Tuning a nanobody against a Methanoregula protein adenylyltransferase

The target is a protein adenylyltransferase from Methanoregula, possibly just one domain of the full protein. The site in question is made of helices, strands and loops, with both hydrophobic and charged side chains.

Target sequence: MVRLKSLKGELAARYDVREIGIFGSVARGENDPGSDIDLLVEFGSRADLLTYIGLWQYLEDSFGMKIDLVSKGGLRSEMRDAVMQDVVYV

The binder is a 125-residue nanobody, which starts without a reliably predicted pose.

Starting nanobody: QVQLVESGGGSVQAGGSLRLSCAASGSVWDIIGQGWFRQAPGKEREGVAALNFDTGSTYYANSVKGRFTVSLDNAKNTVYLQMNSLKPEDTALYYCAALVRPGHDLYRLSLPIYWGQGTQVTVSA

The predicted pose of the binder on its target:
């Protein structure tokens, strides 16, 4: 949370990120060693394929951990309620 | 479930050309897009070019527009990066990445990204 919050300015400027949050087992304090960090991102209108792939790699490099990056626009509707109930925005 | 193998890297003088190849194997039917990224020593990995398989749209970093072209040979499951008018600042390790549909994994919400091992491009002044 603290590291993600400290990156938010760069995420907005460099990767067109409007909102970003953490969800899943890490957000609930239930993660195992080696668990991915589940992140939910909402992009602005300028984002493209390079943006999504680039952001994912940037976050893994920044955190030194496996990241599972989910875009809000690509989130399947049957999973949306569960993700939105868990997510903690920064 | 997707493996990517880059090839075509090498050394070339400024102004020259190279063509990189990224051959995909495994669950290739699930690939929705592929892109090229590069990393120079001491720098962060940066996006170069990408192709959306569903729409045919291409995307380029500003630093390579007009010089680089990404294309797909569907029959060979291979994405190419044609690099023309190469400059010393294009020197980097070039990686291919593929964005893949989650398939039947009910617990995966993201689109998996698979990376190749990279191919070196060196451009001499």
């Amino acid at each position: 949370m603290v590291r993600l919050k400290s990156l938010k300015g760069e995420l907005a400027a460099r990767y067109d990120v409007r909102e970003i949050g953490i969800f899943g087992s890490v957000a609930r304090g239930e993660n195992d060693p080696g668990s991915d960090i589940d992140l939910l991102v909402e992009f602005g209108s300028r984002a493209d394929l390079l943006t999504y792939i680039g952001l994912w790699q940037y976050l893994e490099d920044s955190f030194g951990m496996k990241i599972d990056l989910v875009s809000k626009g690509g989130l399947r509707s049957e999973m949306r309620d569960a993700v939105m109930q868990d997510v903690v925005y920064v | 479930q997707v493996q990517l193998v880059e090839s075509g890297g090498g050394s070339v003088q400024a102004g020259g050309s190279l063509r990189l190849s990224c051959a995909a194997s495994g669950s290739v039917w699930d690939i929705i897009g592929q892109g090229w990224f590069r990393q120079a020593p001491g720098k962060e990995r940066e996006g170069v070019a990408a192709l959306n398989f569903d729409t045919g749209s291409t995307y380029y970093a500003n630093s390579v527009k007009g010089r680089f072209t990404v294309s797909l040979d569907n029959a060979k499951n291979t994405v190419y990066l044609q690099m023309n008018s190469l400059k010393p600042e294009d020197t980097a390790l070039y990686y291919c990445a593929a964005l893949v549909r989650p398939g039947h994994d009910l617990y995966r919400l993201s689109l998996p990204i698979y990376w190749g091992q990279g191919t070196q491009v060196t451009v001499s002044a």

Numbering runs sequentially along each chain, with no antibody scheme applied. Every structure and binding effect here is computed, not measured. All swaps are in the nanobody, and each mutant is built on and compared with the running best, initially the starting sequence.

Mutant 1. Leu106Phe, in CDR3, leaves computed binding about where it was. The nanobody fails to settle on the target with either side chain, so there are no contacts to compare. The starting sequence stays the running best.

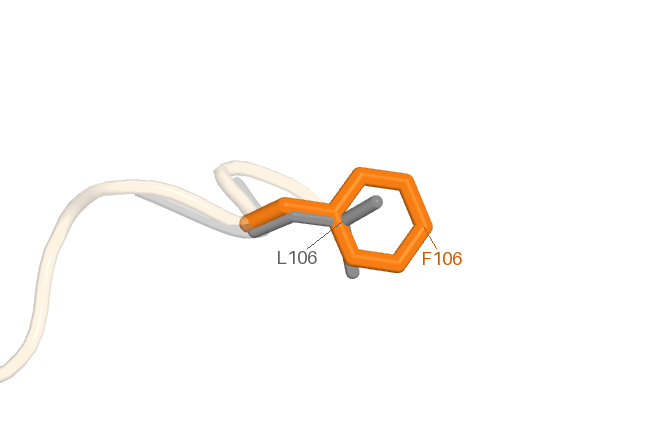
Leu106Phe, with no target residue near enough to draw; close-ups show the old side chain in gray, the new in orange and target residues in blue. Throughout, dashed lines are the polar contacts of just the one model drawn; a bond that most other predictions lack is treated as absent in the text.

Mutant 2. Leu99Ile, also in CDR3, is predicted to be harmless but no help. Moving the side chain's branch point closer to the backbone still yields no dependable pose, and the swap is dropped.

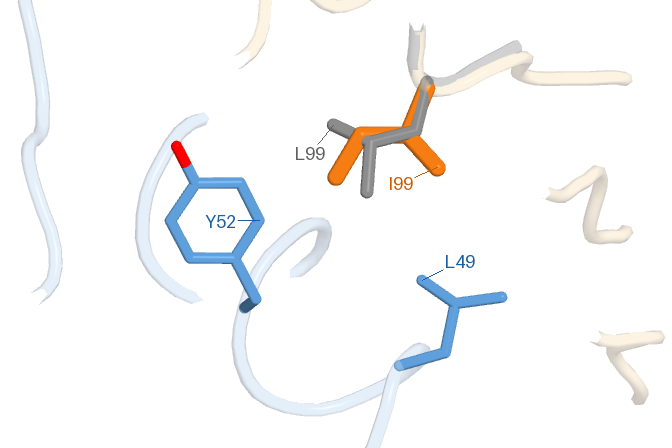
Leu99Ile with target Leu49 and Tyr52.

Mutant 3. With Leu106Phe/Ser110Asp/Ile113Phe, predicted binding is weaker. Phe106 alone made no difference, which casts suspicion on the other CDR3 swaps or on the combination. Neither design docks convincingly, so contacts cannot settle it, and none of the swaps is kept.

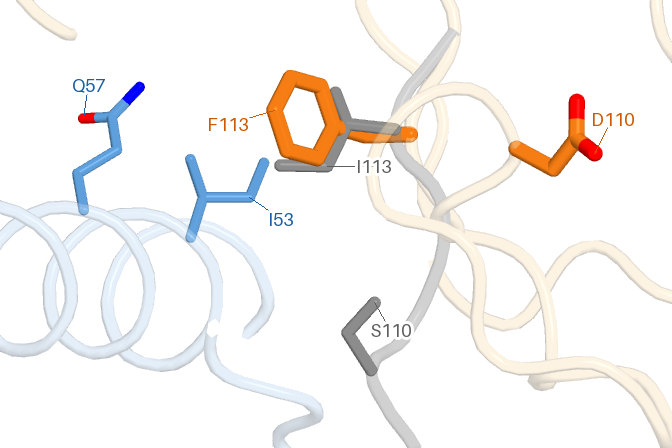
Ser110Asp and Ile113Phe with target Ile53 and Gln57, the old binder overlaid on the new pose.

Mutant 4. Pro102Val has little effect on computed binding. Removing proline should loosen the CDR3 backbone, but the pose remains unresolved and the running best is unchanged.

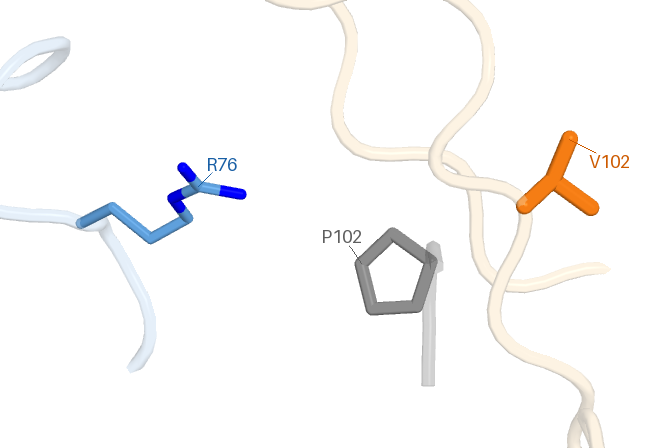
Pro102Val with target Arg76.

Mutant 5. Computed binding goes up with Ile113Leu. A defined pose now appears, with Leu113 resting against the target's helical Ile53 and Trp56. Leucine and isoleucine are equally large and similarly greasy, so the likely difference is shape: branching farther from the backbone may fit this patch better. This becomes the running best.

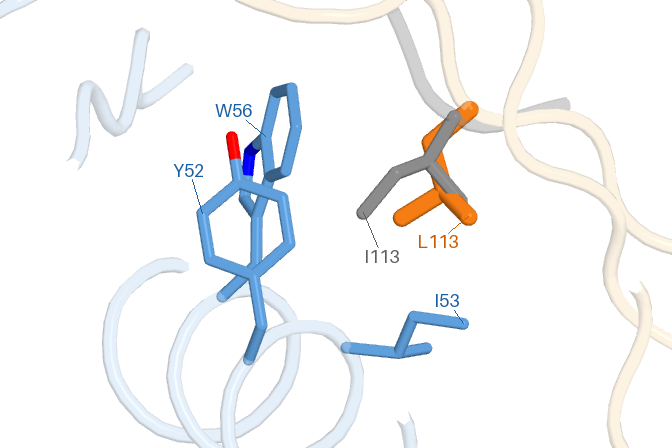
Ile113Leu with target Tyr52, Ile53 and Trp56.

Mutant 6. Leu99Val/Leu109Asp/Pro112Arg is predicted to be helpful. Leu99 touched target Leu49, Tyr52 and Ile53, while the smaller Val99 keeps only Ile53. Leu109 lay against target Phe23 and Met79; Asp109 instead meets Val70 and Leu75, forms a salt bridge with Arg76 and hydrogen bonds to that arginine's backbone. Arg112 grazes target Trp56, where proline had no lasting contact, and the nanobody's Leu111 gains contact with target Tyr52 and Trp56. The charge pair is an appealing explanation, but no swap is tested alone, so the credit is shared. All three join the running best.

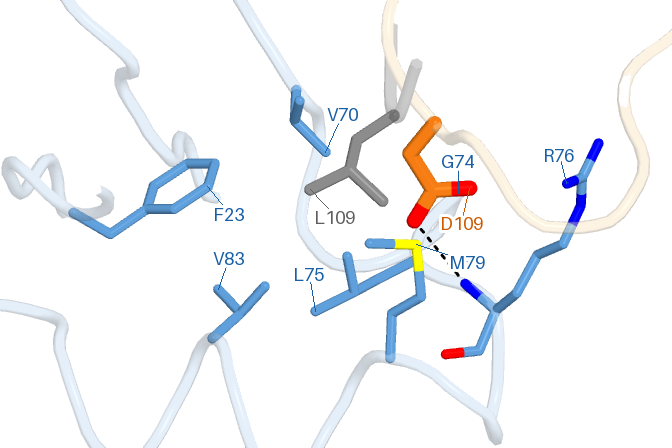
Leu109Asp with target Phe23, Val70, Leu75, Arg76 and Met79, among others.

Mutant 7. Predicted binding hardly moves with Leu111Val. The shorter side chain keeps target Trp56 and lets go of Tyr52, suggesting that this tyrosine contact contributes little. Leu111 stays.

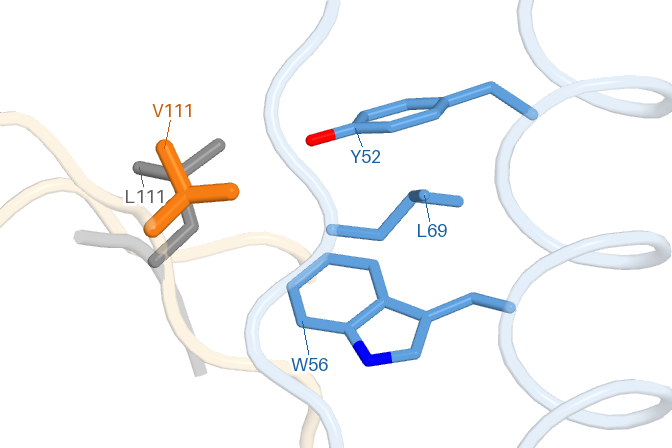
Leu111Val with target Tyr52, Trp56 and Leu69.

Mutant 8. Ala50Leu, in CDR2, sends computed binding sharply down. The nanobody's Ala50 sits against target Leu49 and Leu50, and with leucine in its place the model loses its defined pose. A hydrophobic neighborhood does not guarantee spare room, and the methyl group probably fills what there is. Alanine is retained.

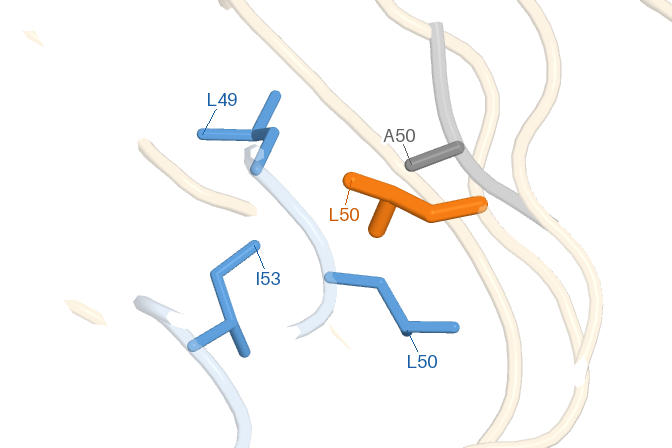
Ala50Leu with target Leu49, Leu50 and Ile53.

Mutant 9. Leu111Lys makes predicted binding much stronger. Leucine's contacts with target Tyr52 and Trp56 disappear, and lysine finds no regular partner. The nanobody repositions, bringing Leu106 onto target Met79 and Tyr107 onto target Phe23 and Gly24. It also gives up the Asp109 salt bridge to target Arg76 and Leu113's contact with target Ile53. Lysine may prefer solvent and so tip CDR3 into a better arrangement, which the still hydrophobic valine did not do. This is the new running best.

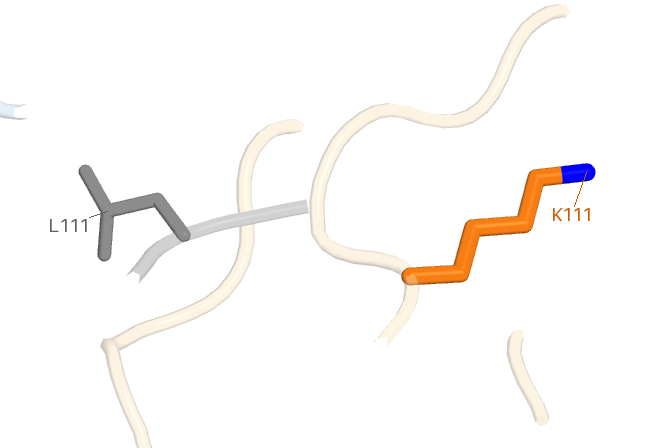
Leu111Lys, the old binder overlaid on the new pose, with no target residue in drawing range.

Mutant 10. Pro102Lys is predicted to be harmful. Proline only brushed target Arg76, whereas lysine makes a salt bridge with target Asp36. The binder moves, however: Val99 and Lys111 reach target Trp56 and Leu113 regains Ile53, while Leu106 leaves Met79 and Tyr107 leaves Phe23 and Gly24. The new charge pair may be drawing the loop into a poorer arrangement, or proline's stiffness may matter now that there is a pose to hold. Pro102 stays.

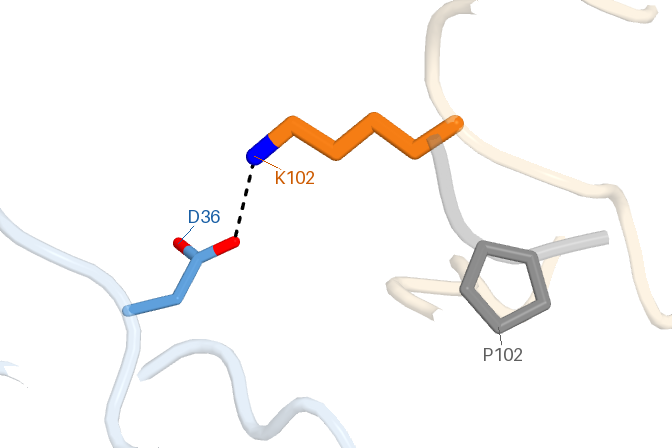
Pro102Lys with target Asp36, the old binder overlaid on the new pose.

Mutant 11. With Gly35Glu, in CDR1, predicted binding is far weaker. Glycine lies just within reach of target Ile53, and with glutamate no reliable pose remains. A larger, charged group probably cannot be buried against this hydrophobic surface, although size and charge are not separated here. The swap is discarded.

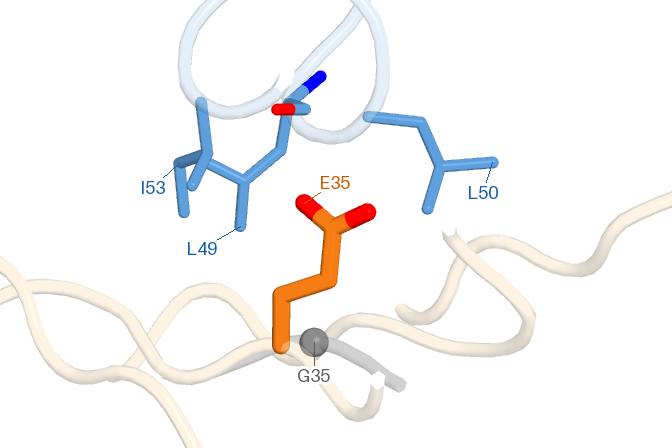
Gly35Glu with target Leu49, Leu50 and Ile53.

Mutant 12. Ile32Leu/Thr55Asp/Ser110Gly leaves computed binding roughly level. Positions 32 in CDR1 and 55 in CDR2 have no persistent contact before or after. Position 110 trades a glancing touch on target Asp36 for one on Lys66. Asp109 loses its contacts with target Ser35 and Asp36, including a backbone hydrogen bond, at no apparent net cost. The running best stands.

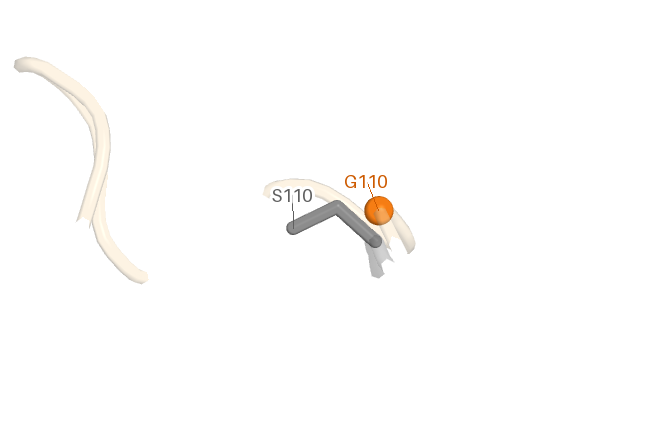
Ser110Gly, with no target residue close enough to show.

Mutant 13. Tyr59Asn, in CDR2, is predicted to be harmless, with no gain. Tyrosine leans on target Asp48 and Leu49; asparagine keeps only Asp48, while the nanobody's Ala97 picks up target Ile53. Either the ring adds little or the new contact offsets its loss. Tyr59 stays.

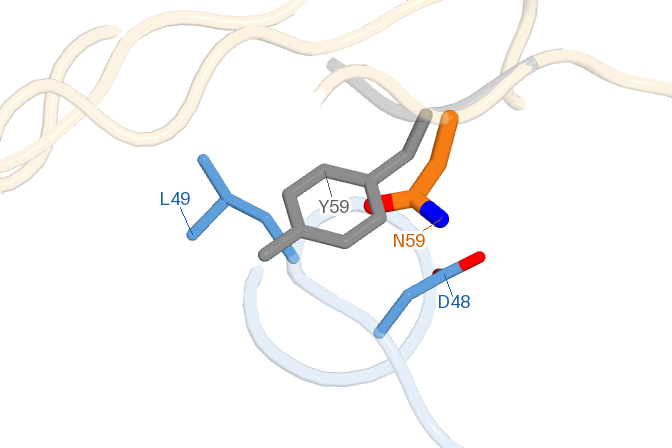
Tyr59Asn with target Asp48 and Leu49.

Mutant 14. Computed binding holds about steady with Asn52Asp/Tyr107Ser/Ser110Gly. Position 52 skims target Leu49 either way. Tyr107 had nestled against target Phe23, Gly24 and Asp86, with hydrogen bonds to Asp86 and the Ala82 backbone, and serine keeps none of this. Gly110 loses serine's light touch on target Asp36, and Asp109 again leaves Ser35 and Asp36. The contacts do not explain why so much can go so cheaply. Nothing is carried forward.

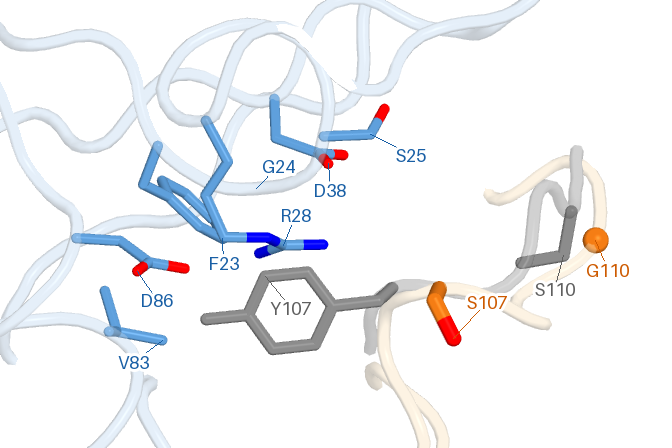
Tyr107Ser and Ser110Gly with target Phe23, Gly24, Arg28 and Asp86, among others.

Mutant 15. Tyr107Arg also makes little difference to predicted binding. The tyrosine's contacts vanish, and arginine ends up near the similarly positive target Arg28. Ser110 gains a hydrogen bond to target Asp36, while Leu106 loses Met79 and Asp109 loses Ser35 and its bond to the Asp36 backbone. Tyr107 thus seems replaceable despite looking like an anchor, but it stays in the running best.

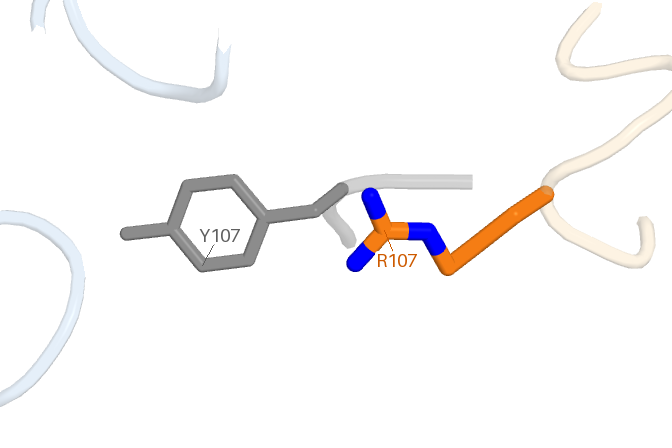
Tyr107Arg, the old binder overlaid on the new pose, with no target residue near enough to appear.

Mutant 16. Computed binding goes down with Pro102Lys/Tyr107Ser/Ser110Gly. Lys102 forms salt bridges with target Asp36 and Asp68, Ser107 only grazes Arg76 and Met79, and Gly110 brushes Asp68. The binder again moves, with Val99 reaching target Trp56 and Asp109 returning from Ser35 and Asp36 to pair with Arg76, while Leu106 leaves Met79. Lys102 is the likely culprit, since it was predicted to be harmful alone and the other swaps were tolerated in mutant 14. The running best is unchanged.

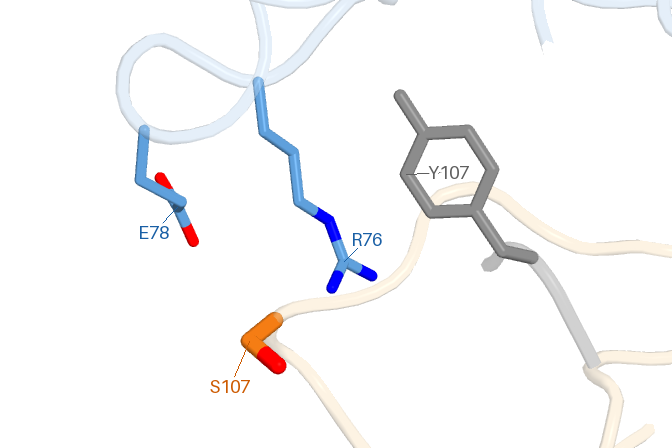
Tyr107Ser with target Arg76 and Glu78, the old binder overlaid on the new pose.

Mutant 17. Gln34Ala, in CDR1, is predicted to be neutral. Both side chains make only marginal contact with target Leu49, so the amide apparently adds little. Gln34 is kept.

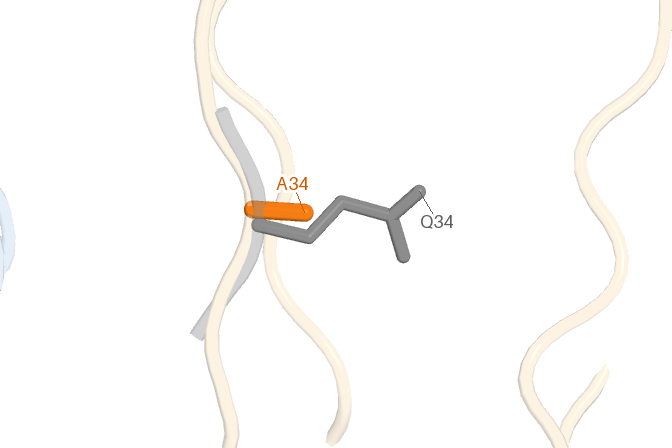
Gln34Ala, with no target residue within drawing distance.

The overall best is mutant 9, carrying Leu99Val/Leu109Asp/Leu111Lys/Pro112Arg/Ile113Leu, all in CDR3. Its predicted binding is far stronger than the start's, and its modelled interface is well defined.

Final nanobody: QVQLVESGGGSVQAGGSLRLSCAASGSVWDIIGQGWFRQAPGKEREGVAALNFDTGSTYYANSVKGRFTVSLDNAKNTVYLQMNSLKPEDTALYYCAAVVRPGHDLYRDSKRLYWGQGTQVTVSA

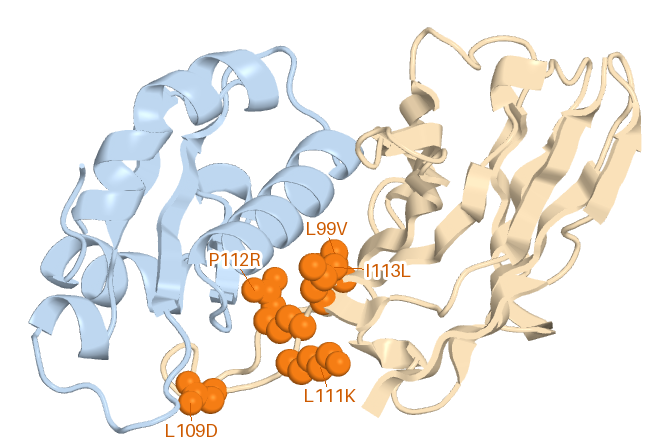
The final complex, with the target pale blue, the binder pale orange and side chains that differ from the start as orange spheres.

The predictions favor a close, mostly hydrophobic fit over the target's helical Leu49, Leu50, Ile53 and Trp56. The nanobody covers these with Ala50, Val99, Leu113 and the framework residues Phe37 and Trp115. Leucine is preferred to isoleucine at 113, and the tiny Gly35 and Ala50 appear to leave needed room.

Polar contacts surround this patch in the model. Arg112 lies against target Trp56, hydrogen bonds to Tyr52 and pairs with Asp68. Glu44 pairs with target Arg14, Trp115 hydrogen bonds to Gln57, and the Gly103 backbone bonds to Arg76. None of these is tested in isolation. Leu106 and Tyr107 extend the interface to target Phe23, Met79 and Asp86, but position 107 tolerates very different side chains. Asp109 ends up beside the equally negative target Asp36, and its contacts there look dispensable too.

Above all, the predictions favor lysine over leucine or valine at 111, even without a direct partner, along with keeping Pro102. They argue against bulk at 50, a large charged residue at 35, and lysine at 102, whose extra salt bridges come with a displaced pose and weaker computed binding.